# Minibinder mutations against a halobacterial acyl-CoA thioesterase

The target was an acyl-CoA thioesterase from Halobacteria, or possibly one domain of it.

Target sequence: MSYETTVGVRFRDIDAMGHVNNAVYASYAEQARVDYFADVLGTDLSAVSSVLARIEIDYHRPIELDDGPVTVAVDVPSLGESSLPMTYEISDGDGNLAASVESVQVAYDREAGESVPIPEEWREAIESYHDL

Starting minibinder (94 residues): HPDYVRKATVTYNGKVVASLEPLGPFEMRLRVDSRALDRPGVEVVAPEPEEERQGDAFLQKIFEFSNGLTVYAFRTPRGVRLEANDPDATIELQ

Here is the predicted structure of the unmutated complex.
């Protein structure tokens, strides 16, 4: 089952062409990830020692200031031992798909410079939410 | 007007770490992958407004990899340009 949240389109998000700056779509996905962690895991993303290992963004349609708020649908298709793949569908206020995002977060010990297992309580919550 | 560059890729130590590819007249795919690097991790950074214009090019995105590699993505009159701030990075256009 996908997780959904909304993110407001801000005036500062808009480029001179009247469209949401392409880099801002990654910020919408990031905000949705923060919301997901709070709502599904009951934790603050800042308590997570992880890195963004991969991101892929397919841009389908522009978003303009009056097209907000955007809806971000988040899914977790699978879990690795240390990796959390996530998918995002970013839709405008009319329900048009504007961008598709895939990311991989890796639980990571920055001091040791190596990946670590995803916390057991997170694995359980994620698997329960998405029936994995 | 669609891109005049069909695909751009950045290779670092023989591994593709970023690519920008048109999927159609109005659709594009951005891919950034640090998993093949010794130290994985990347941040996608929007440039500050004063950084955006550089001559006839507009800096749209900055990718900061945890290993110190930085890749810059520009829009230009000729299409899309990727630049890297590391001589070990090779950029190919198709």
């Amino acid at each position: 089952m996908s997780y959904e949240t909304t993110v407001g389109v801000r005036f500062r998000d808009i480029d001179a062409m009247g469209h949401v700056n392409n880099a801002v779509y990654a910020s919408y996905a990031e905000q949705a990830r923060v919301d997901y962690f709070a709502d599904v895991l009951g934790t603050d993303l800042s308590a997570v020692s992880s890195v963004l290992a991969r991101i892929e963004i397919d841009y389908h349609r522009p978003i303009e200031l009056d097209d907000g708020p955007v809806t971000v649908a988040v899914d977790v298709p699978s879990l690795g031992e240390s990796s959390l793949p996530m998918t995002y569908e970013i839709s405008d206020g009319d329900g048009n798909l504007a961008a598709s995002v895939e990311s991989v977060q890796v639980a990571y010990d920055r001091e040791a410079g190596e990946s670590v297992p995803i916390p057991e309580e997170w694995r359980e919550a994620i698997e329960s939410y998405h029936d994995l | 007007h669609p891109d005049y560059v069909r695909k751009a890729t950045v290779t670092y130590n023989g591994k593709v770490v970023a690519s920008l590819e048109p999927l159609g007249p109005f659709e594009m795919r951005l891919r950034v992958d640090s998993r093949a690097l010794d130290r994985p991790g990347v941040e996608v950074v929007a440039p500050e407004p004063e950084e955006e214009r550089q001559g006839d090019a507009f800096l749209q995105k900055i990718f900061e990899f945890s290993n110190g590699l930085t890749v810059y993505a520009f829009r230009t009159p000729r299409g899309v340009r990727l630049e890297a701030n590391d001589p070990d990075a090779t950029i190919e256009l198709q």

The site centred on a target strand running from Val51 to Tyr59, flanked by loops and a helix that includes Asn22 and Ala23. The starting binder paired its third strand with this strand through backbone hydrogen bonds. All structures and outcomes here came from computational prediction, and none was measured.

## 1. V32Y

Binder Val32, in the pairing strand, shared a backbone hydrogen bond with target Ile55 and packed against it. Tyrosine here was predicted to weaken binding, so the starting design remained the running best. Both contacts survived, and binder Val44 and Lys61 even reached target Ala23 and Asn22, respectively. The contacts did not explain the loss.

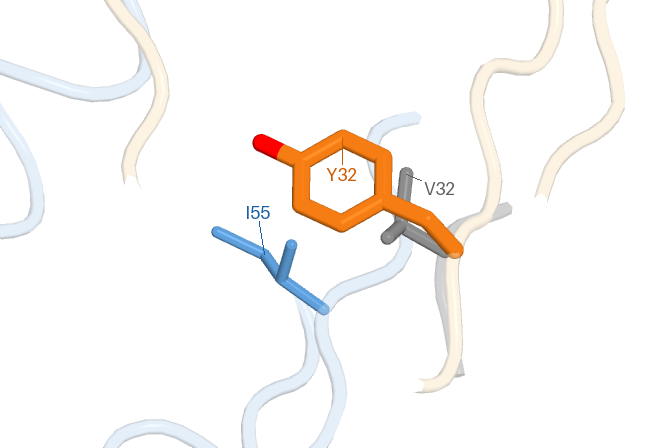
V32Y beside target Ile55, with the old side chain in gray, the new one in orange and the target's residues in blue. Only one of the repeated predictions is pictured each time, with dashes for its possible hydrogen bonds; the text follows the consensus of the predictions, so the two can differ.

## 2. S34I

Just past the pairing strand, binder Ser34 hydrogen-bonded to the backbone of target Ala53 through both its own backbone and its side chain. The mutation was predicted to destabilize the complex severely and was dropped. The mutant could not be placed reliably on the target. Losing the serine hydroxyl was a plausible cause, since isoleucine's side chain cannot form hydrogen bonds.

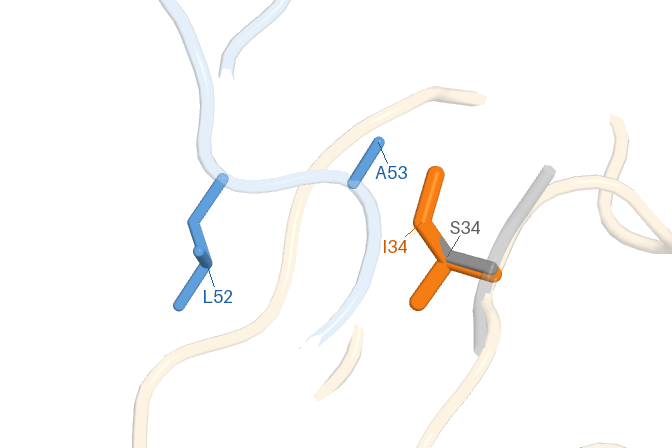
S34I with target Leu52 and Ala53.

## 3. M28I

Binder Met28 began the pairing strand with a backbone hydrogen bond to target Tyr59. Predicted binding was essentially unchanged with isoleucine, and methionine stayed. Ile28 made the same bond, which suggested that the side chain mattered little in this design.

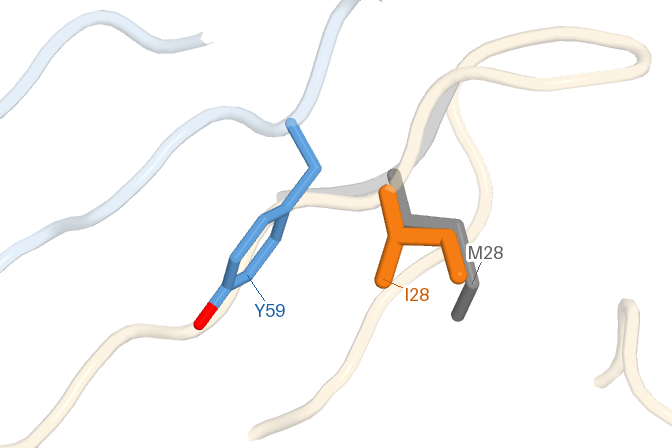
M28I next to target Tyr59.

## 4. R31D and G41Y

Binder Arg31 formed a salt bridge with target Glu56 while lying near the like-charged target Arg54. Binder Gly41, in a loop, only grazed target Val51, Leu52 and Ala53. Together the mutations were predicted to weaken binding greatly, and neither was kept. No dependable bound arrangement emerged. Aspartate may have repelled target Glu56, or tyrosine may have crowded the loop, but the effects could not be separated.

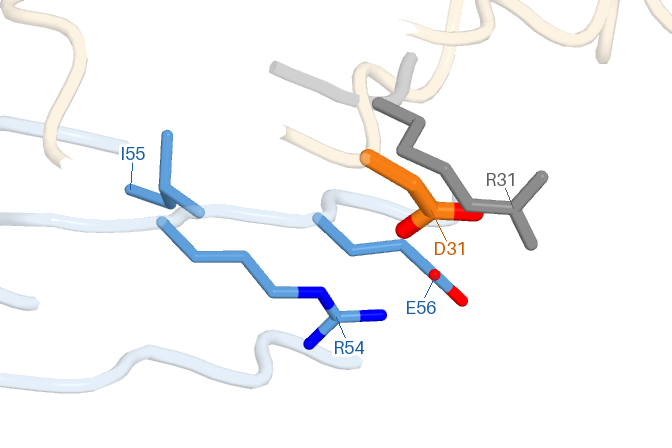
R31D with target Arg54, Ile55 and Glu56, the mutant superimposed on the earlier design's pose.

## 5. P22A

Binder Pro22 sat in the second strand and had no lasting contact with the target. Alanine was predicted to strengthen binding greatly, and this mutant became the running best. Ala22 made no steady contact either, but binder Phe26 now lay against target Asn22, Tyr59 and His60, while binder Arg29 stopped packing against target Asp58. Proline lacks a backbone NH and fits strands poorly, so removing it may have let the neighbouring loop settle onto the target.

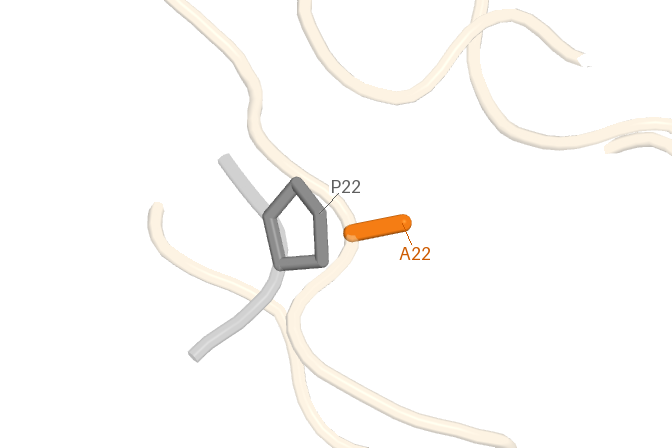
P22A, with no target residue near enough to be drawn.

## 6. M28I

With Ala22 in place, binder Met28 rested against target Asn22 and Tyr59 besides making its backbone bond. In this setting isoleucine was predicted to destabilize the complex, and it was rejected. Ile28 held on to target Tyr59 but not Asn22, and binder Phe26 lost its newly gained contacts. Branching close to the backbone may have disturbed that loop, which would have cost little before Phe26 was engaged.

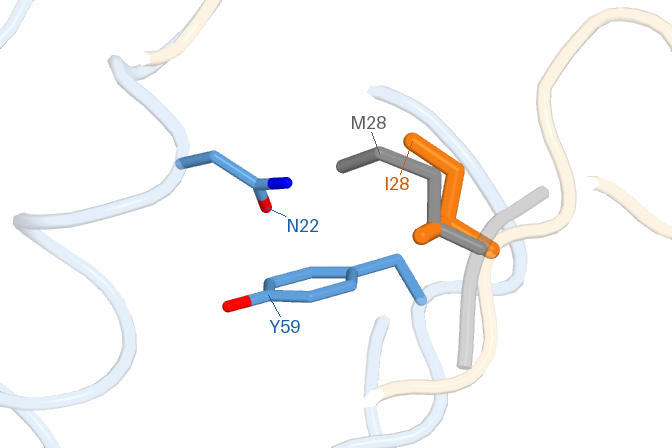
M28I with target Asn22 and Tyr59.

## 7. S34L

Binder Ser34 still held target Ala53 through both backbone and hydroxyl. Leucine was predicted to weaken binding sharply, so serine remained. Leu34 kept the backbone bond but replaced the side-chain bond with nonpolar contact. Among other shifts, binder Asp33 stopped packing against target Arg54. As with isoleucine, a larger hydrocarbon seemed a poor substitute for the hydroxyl.

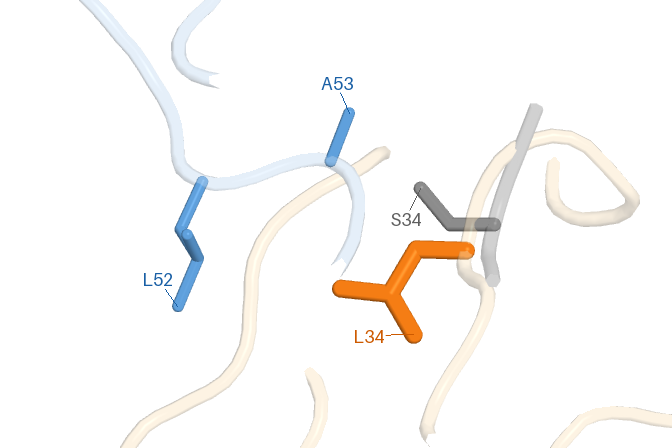
S34L beside target Leu52 and Ala53.

## 8. V44E

Binder Val44, in the fourth strand, touched target Ile55. Glutamate left the predicted stability about the same and was not adopted. It lay against target Leu52 and formed a salt bridge with target Arg33, but also approached target Glu30. The attraction and repulsion may have cancelled.

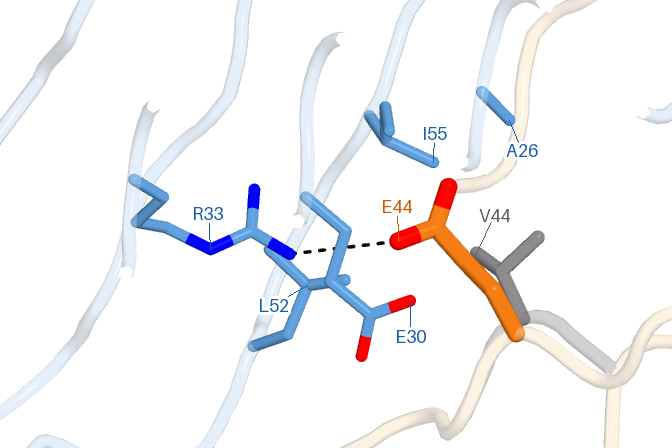
V44E among target Ala26, Glu30, Arg33, Leu52 and Ile55.

## 9. V32Q and Q60Y

Binder Val32 paired with target Ile55, while binder Gln60, in the fifth strand, brushed target Asn21, Asn22 and Ala23. A large destabilization was predicted for the double mutant, which was discarded. Gln32 kept the backbone bond and touched target Arg54 and Ile55, and Tyr60 met target Asn22, but binder Val44 lost target Ile55. Polar glutamine may have upset this hydrophobic cluster, although the tyrosine could also have been responsible.

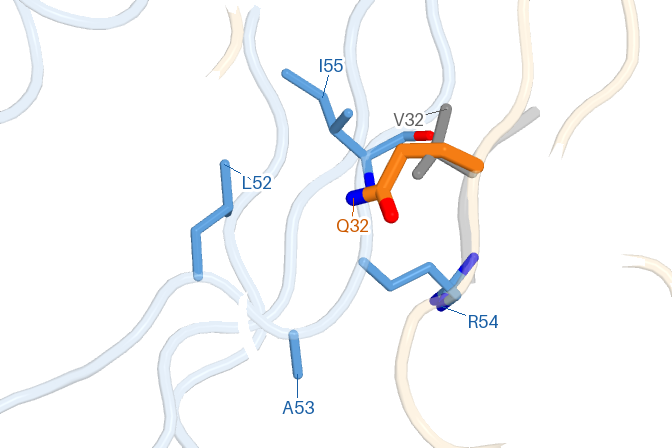
V32Q with target Leu52, Ala53, Arg54 and Ile55.

## 10. S34T and R35L

Binder Ser34 hydrogen-bonded to target Ala53, and binder Arg35 leaned on the same residue, close to the positive charge of target Arg54. The pair was predicted to strengthen binding, and both mutations entered the running best. Thr34 preserved serine's bonds, and Leu35 still covered target Ala53. Binder Phe58 reached target Asp15 and Ala16, while binder Lys61 took over from Phe26 against target Asn22. Keeping the hydroxyl while removing a charge repulsion could account for the gain, but neither mutation was tried alone.

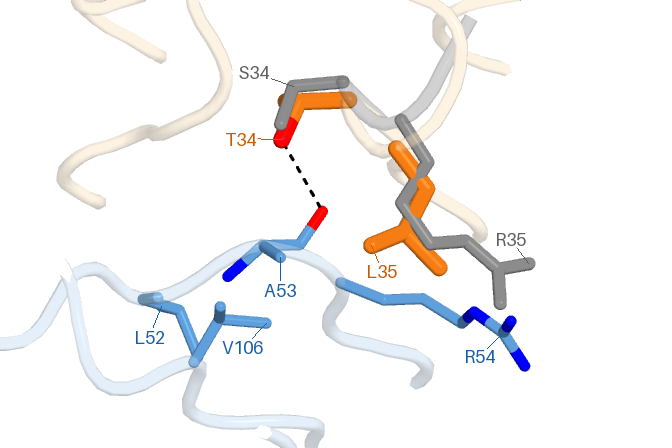
S34T and R35L with target Leu52, Ala53, Arg54 and Val106.

## 11. M28Q

Binder Met28 now contacted target Tyr59 through packing and a backbone bond. Glutamine was predicted to stabilize the complex and was carried forward in the running best. Its contacts matched methionine's, so they did not explain the gain. An unbranched side chain of similar length but greater polarity may have suited this spot.

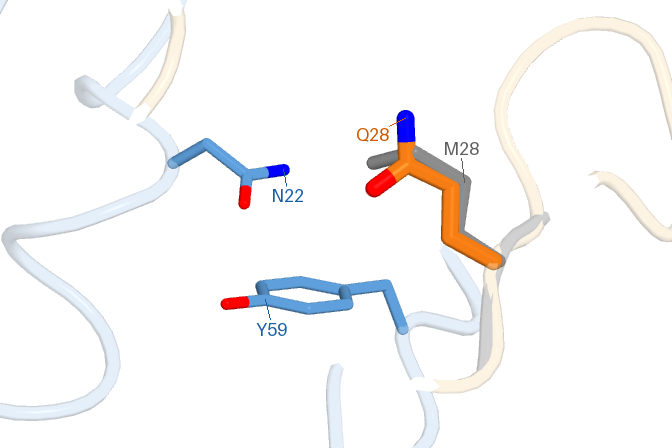
M28Q near target Asn22 and Tyr59.

## 12. E27W and A46W

In separate binder loops, Glu27 rested on target His60 and Ala46 skimmed target Asn21, Ala23 and Val24. The two tryptophans were predicted to weaken binding substantially and were not kept. Trp27 added a hydrogen bond to the backbone of target His60. Trp46 bonded to the backbone of target Ala23 and pressed against that residue, Val24 and Ser27. However, binder Phe26, Arg31 and Val44 lost their respective contacts with target Tyr59, Asp58 and Ala23. The bulky rings probably displaced more useful interactions than they supplied.

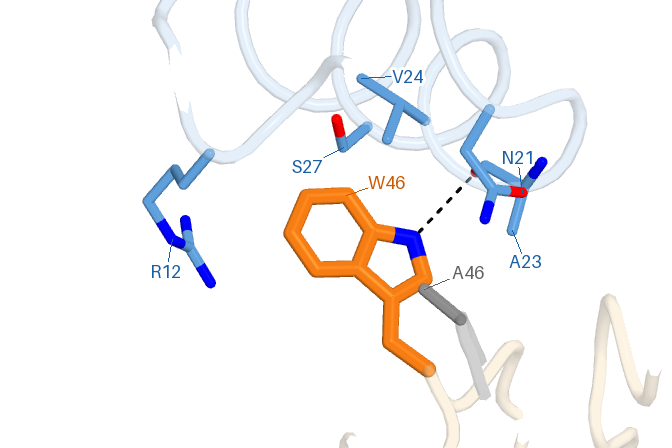
A46W among target Arg12, Asn21, Ala23, Val24 and Ser27.

## 13. Q28E and V42F

Binder Gln28 and Val42 made backbone bonds and packing contacts with target Tyr59 and Leu52, respectively. Predicted binding hardly moved when both were changed, and the running best stood. Glu28 added a hydrogen bond to target Asn22, and Phe42 spread across target Leu52 through Ile55. These gains may have been offset as binder Lys61 lost its hydrogen bond to target Asn22 and binder Arg31 its salt bridge to target Asp58.

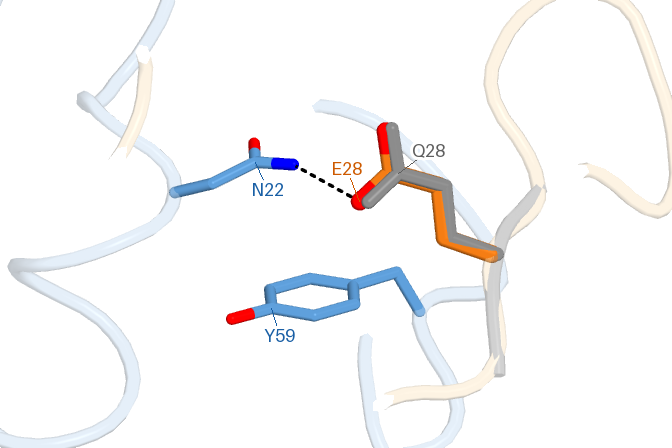
Q28E with target Asn22 and Tyr59.

## 14. L30V

Midway along the pairing strand, binder Leu30 lay against target Ile57 and shared a backbone bond with it. Valine was predicted neither to stabilize nor to destabilize the complex appreciably, so leucine was retained. Val30 kept the bond and touched target Tyr59 instead, apparently an even trade of hydrophobic contacts.

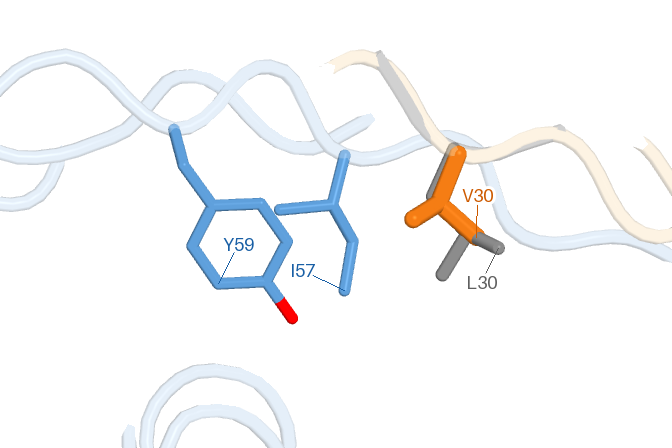
L30V with target Ile57 and Tyr59.

## 15. F26N and R31T

Binder Phe26 covered target Tyr59, His60, Arg61 and Pro62, and binder Arg31 formed salt bridges with target Glu56 and Asp58. Weaker binding was predicted for this mutant, and it was set aside. Asn26 reached only target Pro62, while Thr31 scarcely met the target strand. Losing the aromatic surface, the charge pairing or both was the likely cause.

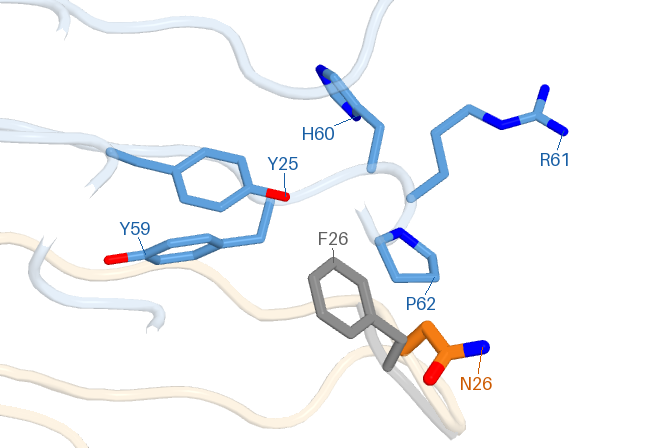
F26N with target Tyr25, Tyr59, His60, Arg61 and Pro62.

## 16. E27S

Binder Glu27 sat against target His60. Serine made no clear difference to predicted binding and was not carried forward. It exchanged the packing for a hydrogen bond to the backbone of target His60, suggesting that this position did not need a negative charge.

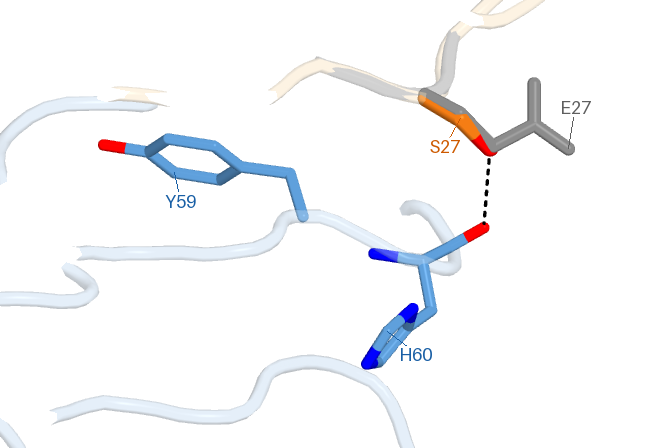
E27S beside target Tyr59 and His60.

## 17. L30I and L35R

Binder Leu30 contacted target Ile57, and binder Leu35 contacted target Ala53. With both mutations the complex was predicted to be about as stable as before, and the leucines stayed. Ile30 kept the backbone bond and touched target Ile57 and Tyr59, while Arg35 again came near the like-charged target Arg54. Either the added packing balanced the repulsion, or neither mattered much.

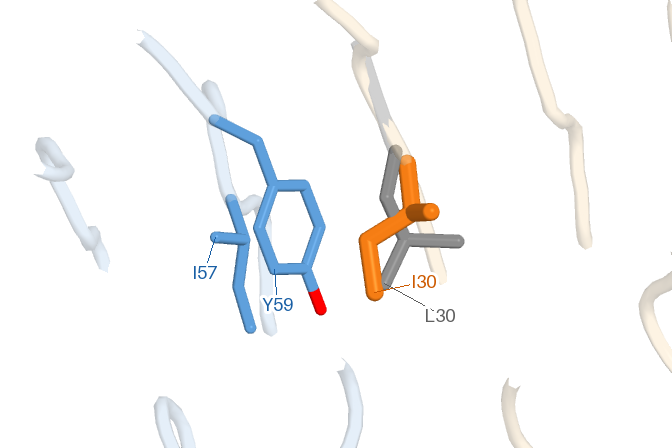
L30I with target Ile57 and Tyr59.

## 18. R53Y

Binder Arg53, in a loop, made only glancing contact with target Ala16 and Met17. Tyrosine was predicted to leave binding much as it was, and the running best was unchanged. The ring settled against target Ala16, a contact perhaps too peripheral to matter.

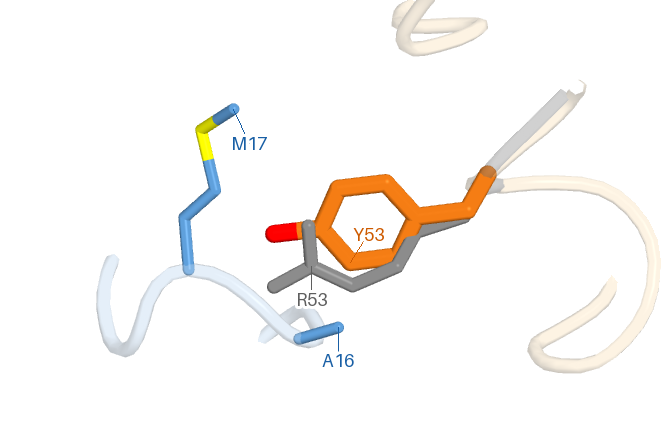
R53Y near target Ala16 and Met17.

## 19. R53L

The same binder arginine, at the fringe of target Ala16 and Met17, was changed to leucine. No real change in stability was predicted, and arginine remained. Leu53 only brushed target Ala16. The similar outcomes for charged, aromatic and aliphatic side chains suggested that this position contributed little.

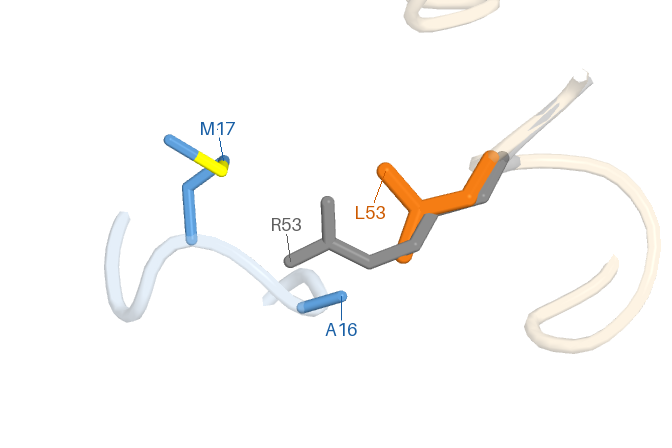
R53L near target Ala16 and Met17.

## The best design and what the target wants

The best design overall carried P22A, M28Q, S34T and R35L, and was predicted to bind much more strongly than the starting design.

Final sequence: HPDYVRKATVTYNGKVVASLEALGPFEQRLRVDTLALDRPGVEVVAPEPEEERQGDAFLQKIFEFSNGLTVYAFRTPRGVRLEANDPDATIELQ

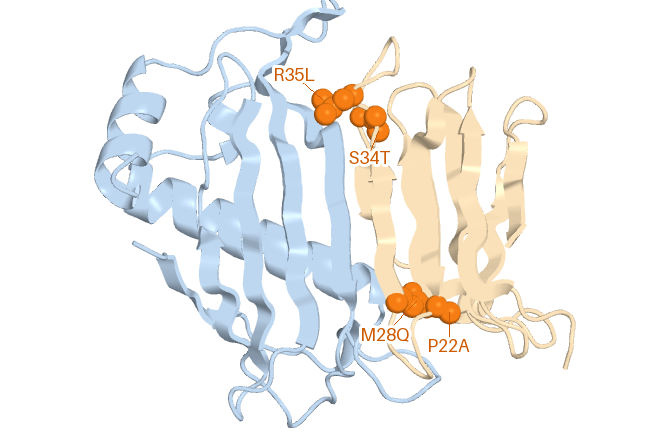
The whole final complex, with the target in pale blue, the binder in pale orange and the side chains that differ from the start as orange spheres.

The predictions favored a binder that paired along the target's strand, with backbone bonds from binder positions 28, 30, 32, 34 and 42 to target Tyr59, Ile57, Ile55, Ala53 and Leu52, respectively. On the binder, they preferred glutamine at 28, a compact valine at 32 and a small hydroxyl-bearing residue at 34, while position 30 accepted the aliphatic side chains tried.

Around this core, the favored design placed binder Arg29 and Arg31 opposite the acidic patch of target Glu56 and Asp58, and an aromatic ring at binder position 26 over target Tyr59 through Pro62. That ring engaged once alanine replaced binder Pro22, which showed the value of looking beyond the contacting residues. An uncharged residue at binder position 35 avoided repelling target Arg54, though its separate benefit was unproven.

The predictions argued against proline at binder position 22, large nonpolar residues at 34, tyrosine at 32 and, once Phe26 was engaged, isoleucine at 28. Double mutants that removed binder Arg31 or put tryptophans at 27 and 46 also fared poorly. Extra contacts often brought no predicted gain when they came at the expense of existing ones.